Interviewer: The target is a bacterial anti-sigma-factor antagonist, or possibly one domain of it: MAQSEITRQARQVIVKPGTDLVASMADGFREELQQVIRESPESVTIDLTGVEMVDSVGIGVMIAVYNSLAKVEGMLKVINANKNILNLFRTMRLDRHFTVEGTA

The starting minibinder is: SKEEVLKVVAELRKEAEKMKPDKKAYEEAMKLLDEMEKDPSNVEIVSDLFEVFIFYGPDKEKSMELLQKLLNLVNQ

Designer: All the structures and binding outcomes here are computed predictions, and none is a measurement.

Interviewer: How does the binder fare with D48L, E51M, Q68M and L71I?

Designer: The calculation disfavors this mutant, so the starting design remains our template. On binder helix 3, D48 and E51 form salt bridges with target R93 and R96 respectively, which leucine and methionine cannot do. That loss is a plausible cause, but the helix 4 residues facing target S56 and T91 change too, and no reliable pose emerges.

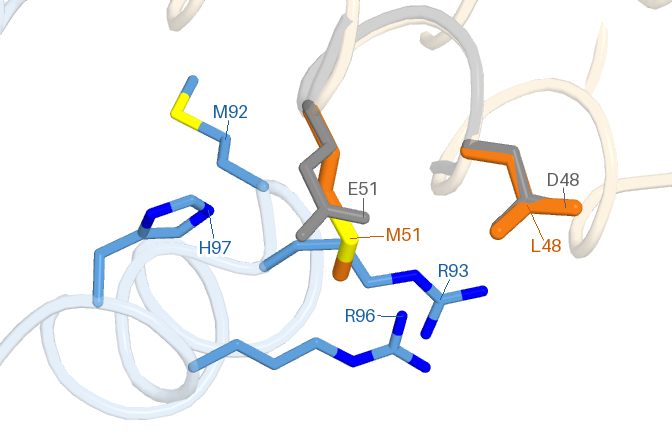
E51M and D48L are overlaid on the template's pose near target R93, R96 and H97, with old side chains gray, new ones orange and target residues blue. These views use one predicted model apiece and draw its polar contacts as dashes; the text follows the consensus of the predictions, so the two can differ.

Interviewer: What about F50A, E51K, E61Q and L71R?

Designer: That set is disfavored, and its placement is uncertain. F50A removes the ring resting against target M92, while E51K puts a positive charge where an acid pairs with target R96. Lost packing and charge repulsion could both contribute.

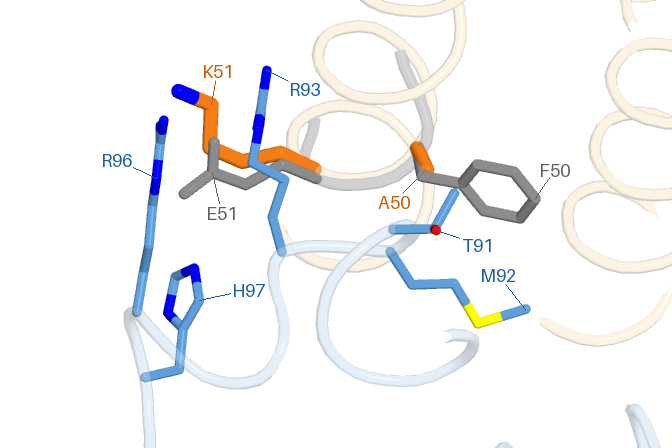
E51K and F50A are superimposed on the template's pose beside target M92, R93 and R96.

Interviewer: And E65D alone?

Designer: The calculation is essentially indifferent, so the template stands. This shortens an acid on binder helix 4, and neither version keeps steady contact with the target.

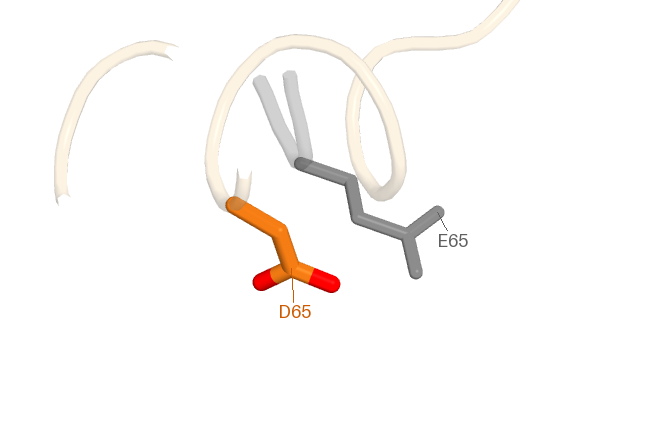
E65D is shown with no target residue close enough to draw.

Interviewer: What does reversing a charge with E27K do?

Designer: It is neither favored nor disfavored, and is not kept. Binder position 27, on helix 2, makes no lasting target contact with either charge, which probably explains the tolerance.

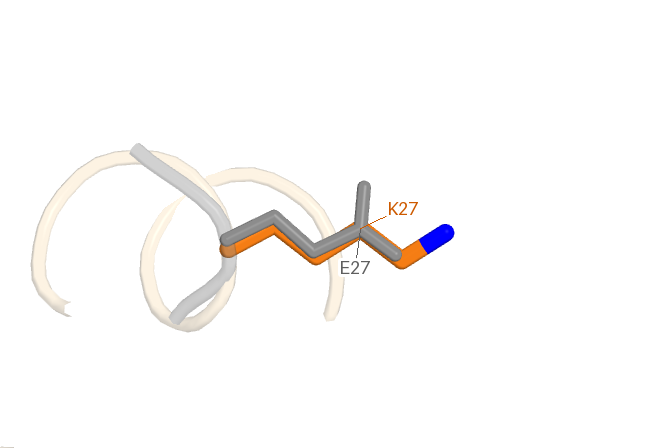
E27K appears without any target residue in drawing range.

Interviewer: Suppose we combine F50I, E51Y, M64V and L71N.

Designer: The combination is disfavored, with no dependable pose. Tyrosine cannot reproduce binder E51's salt bridge, and the side chains meeting target M92 from positions 50 and 64 shrink. L71N also makes the contact with target T91 polar, so the blame cannot be assigned to one substitution.

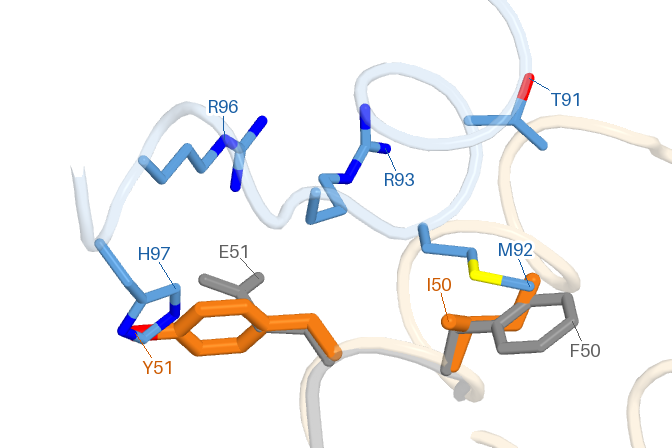
E51Y and F50I are laid over the template's pose near target M92, R96 and H97.

Interviewer: How do E51H, I54K, F55L and L71V compare with the template?

Designer: They are disfavored by the calculation, which cannot settle on a placement. In the template, binder I54 lies against target I63 and M92, and binder F55 against target Y66, L94 and H97. A new charge and a lost aromatic ring probably suit this largely nonpolar patch poorly, and the acid at 51 disappears as well.

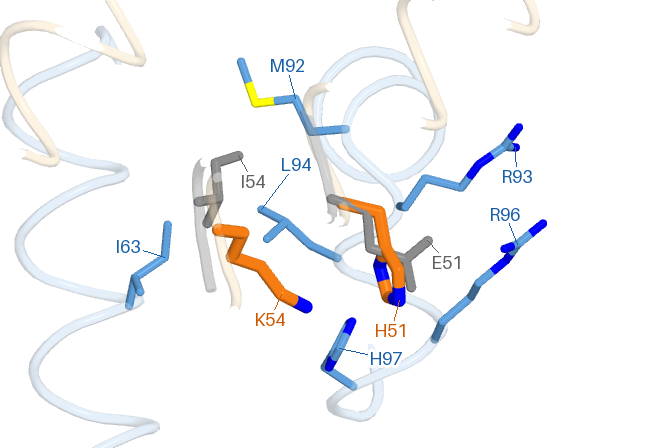
E51H and I54K are overlaid on the template's pose by target I63, M92 and R96.

Interviewer: What happens with E44R, D48E, I54T and K60M?

Designer: This mutant is disfavored too. Binder E44 and D48 both pair with target R93, so E44R may turn attraction into repulsion, while I54T offers target I63 and M92 less nonpolar surface. The new contacts are too uncertain to confirm either idea.

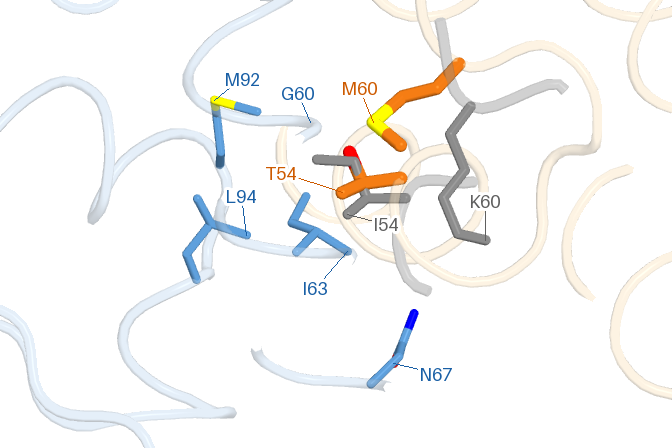
I54T and K60M are shown with target G60, I63 and M92.

Interviewer: And V5I, M36F, I54L and E65D?

Designer: The calculation favors this mutant, and all four substitutions enter the template. Binder L54 meets target I63 and M92 as isoleucine does, perhaps with a better-fitting shape. Binder positions 5 and 36 still have no steady target contact, and D65, neutral when introduced alone, only grazes target S56. The contacts do not clearly explain the gain.

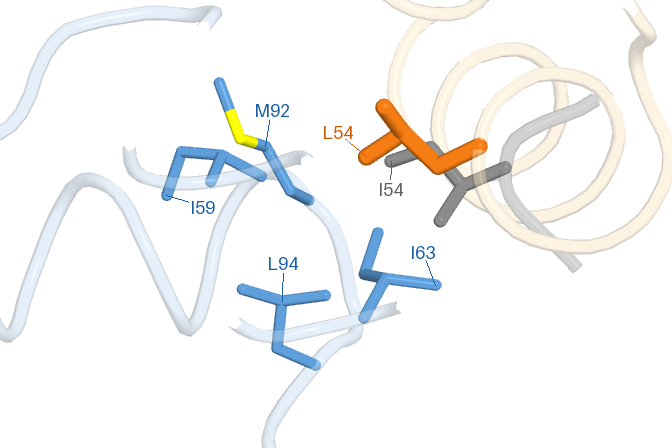
I54L is shown among target I59, I63, M92 and L94.

Interviewer: What does K60V do on that template?

Designer: It is strongly favored and is carried forward. The lysine, on binder helix 4, only brushes target I63 in that template, whereas valine nestles against target G60 and I63. Glycine leaves the target helix's surface open, and a compact nonpolar side chain plausibly covers it better than a long, charged one.

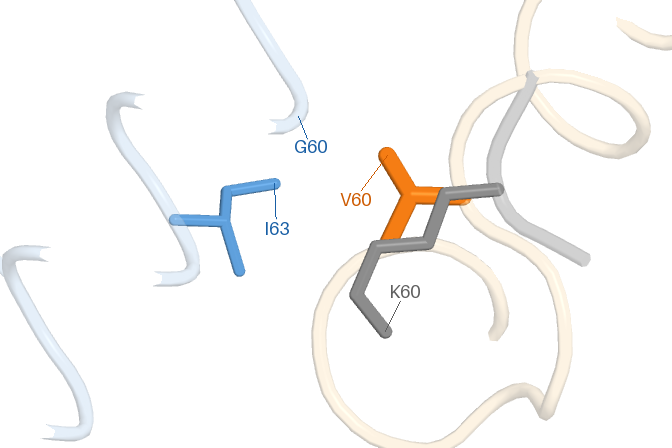
K60V appears beside target G60 and I63.

Interviewer: How about L71R by itself?

Designer: Arginine is disfavored, so leucine stays. Binder L71 makes only glancing contact with target T91, and R71 lies more fully against it, so added contact does not account for the result. There may be a cost to placing a flexible, charged side chain there.

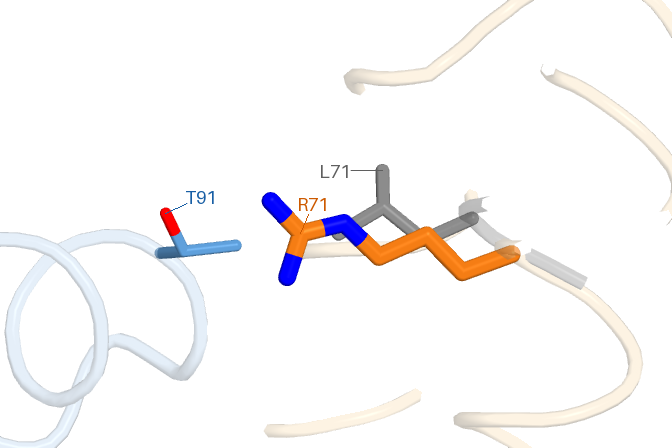
L71R is shown next to target T91.

Interviewer: What comes of pairing M64A with Q68L?

Designer: The calculation strongly favors the pair, and both join the template. Binder M64 touches target S56, I59 and M92; alanine keeps S56 and I59. Binder Q68 only skims target L88 and M92, whereas leucine sits against S56 and M92.

Elsewhere, binder L54, F55 and L71 gain packing with target I59, F98 and T91 respectively, while binder V60 loses target G60. Less bulk at 64 and a nonpolar neighbor at 68 may let the helices seat better, though neither substitution is tested alone.

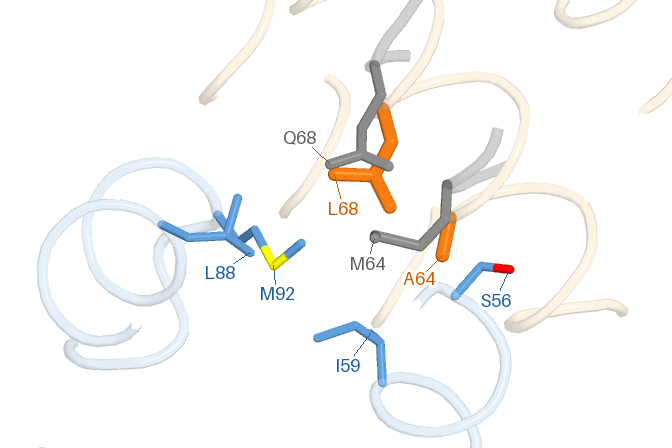
M64A and Q68L are shown with target S56, I59, L88 and M92.

Interviewer: Where do F50W, E51Y, L54H and F55Y lead?

Designer: To a strongly disfavored mutant with no trustworthy pose. The template's F50, L54 and F55 cover the nonpolar surface around target I59, M92 and L94. Larger or more polar rings may fit it badly, and E51Y again removes the partner of target R96.

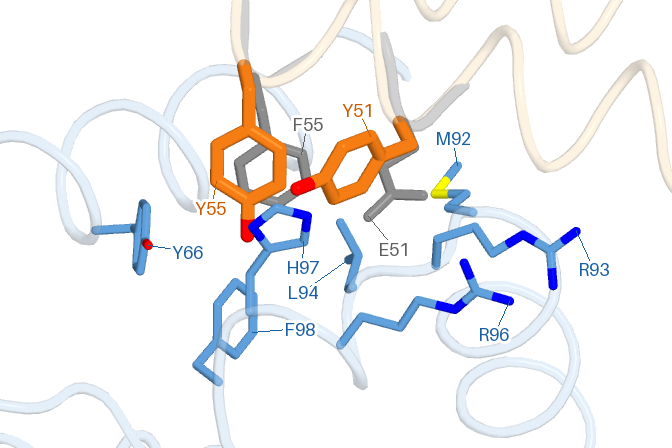
F55Y and E51Y are superimposed on the template's pose near target Y66, R96, H97 and F98.

Interviewer: And F50L, E51D, E61R and D65Y?

Designer: These are heavily disfavored, and the binder's placement is unclear. E51D keeps the charge but may not reach target R96 and H97. However, F50L also removes a ring from target M92, E61R reverses a charge beside target V57, and D65Y adds bulk near target S56, so reach is only one candidate.

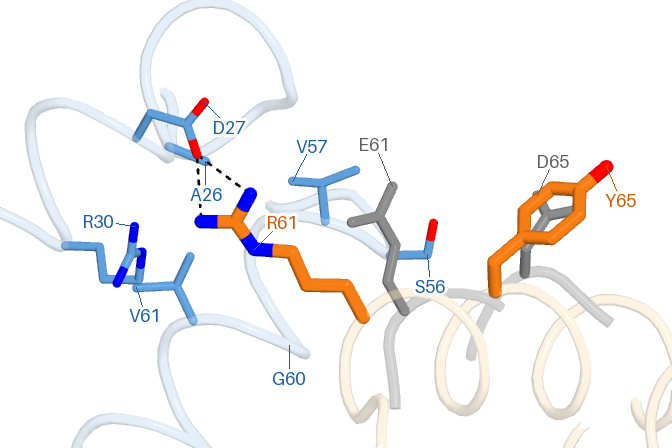
E61R and D65Y appear with target R30, S56 and V57.

Interviewer: What is the verdict on E51A with A64H?

Designer: The calculation disfavors them by a wide margin and gives no secure pose. Alanine at 51 can form neither the salt bridge to target R96 nor the hydrogen bond to target H97. Histidine at 64 may also crowd target S56 and I59, being more rigid than the methionine accommodated earlier.

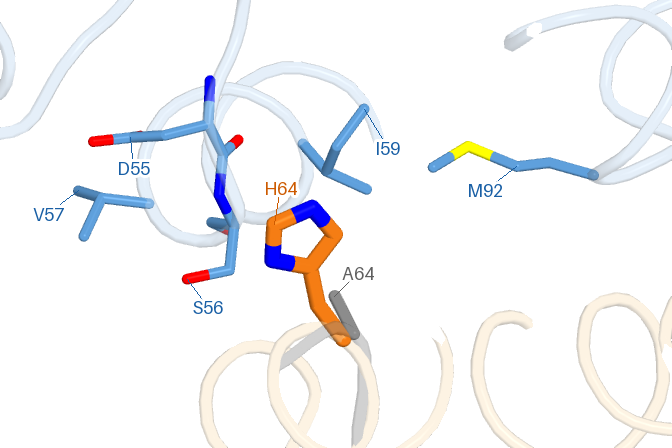
A64H is laid over the template's pose beside target S56, I59 and M92.

Interviewer: How do E51N, L54I, F55K and D65S fare?

Designer: They are strongly disfavored, with the new contacts unresolved. L54I merely restores the starting residue. Likelier causes are the lost charge at 51 and a lysine replacing the ring that touches target I63, Y66, L94, H97 and F98.

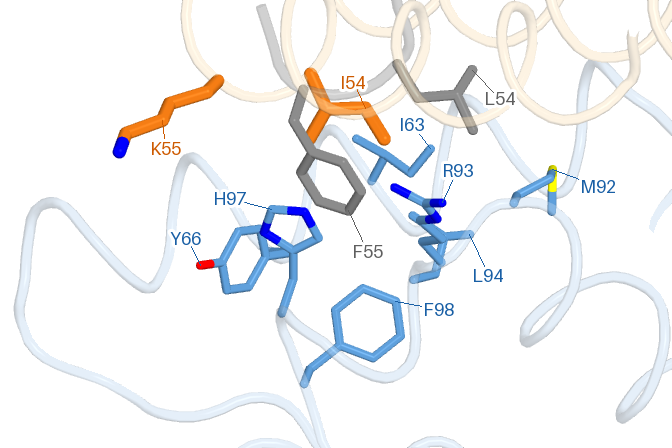
L54I and F55K are shown among target I63, Y66, M92, L94 and F98.

Interviewer: What about S47N with F55N?

Designer: The calculation strongly disfavors this pair, leaving the template unchanged. Binder S47 hydrogen-bonds to the backbone of target T91 and leans on target R93, a geometry asparagine may not match. F55N leaves a small polar group for a largely nonpolar patch. No convincing pose results, even with binder E51 intact.

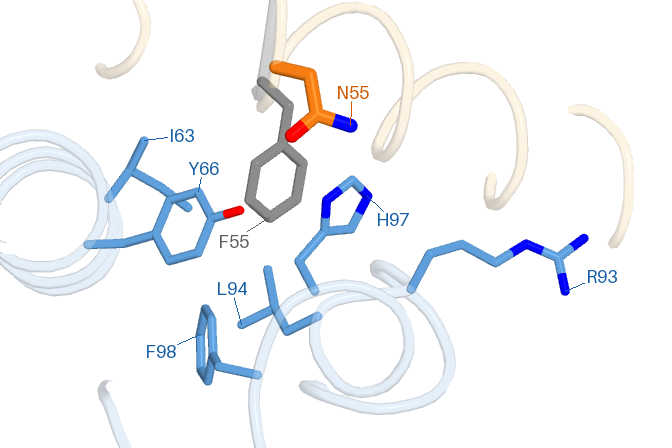
F55N is overlaid on the template's pose near target Y66, L94, H97 and F98.

Interviewer: Which design is best overall?

Designer: The template carrying V5I, M36F, I54L, K60V, M64A, E65D and Q68L, which the calculation strongly favors over the start: SKEEILKVVAELRKEAEKMKPDKKAYEEAMKLLDEFEKDPSNVEIVSDLFEVFLFYGPDVEKSADLLLKLLNLVNQ

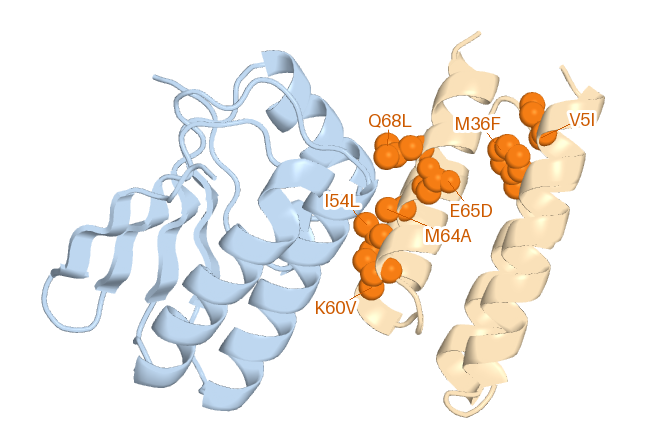
The whole final complex shows the target in pale blue, the binder in pale orange and the side chains that differ from the start as orange spheres.

Interviewer: So what does this target want from a binder?

Designer: The predictions favor a nonpolar face bordered by acids. On binder helix 3, E44 and D48 pair with target R93, E51 engages target R96 and H97, and the small, polar S47 reaches the backbone of target T91. Binder F50 and L54 cover target M92, while the ring of binder F55 occupies the patch around target Y66, L94 and F98.

The largest predicted gains come on binder helix 4: compact valine at 60 against target I63, and small alanine at 64 paired with leucine at 68 over target S56, I59 and M92. Leucine is preferred to arginine at 71.

The predictions argue against removing or reversing the acids facing the target's arginines, and against polar or charged residues at binder positions 54 and 55. Every mutant altering binder E51 or F55 is disfavored, but each carries other substitutions, so their individual importance remains an inference.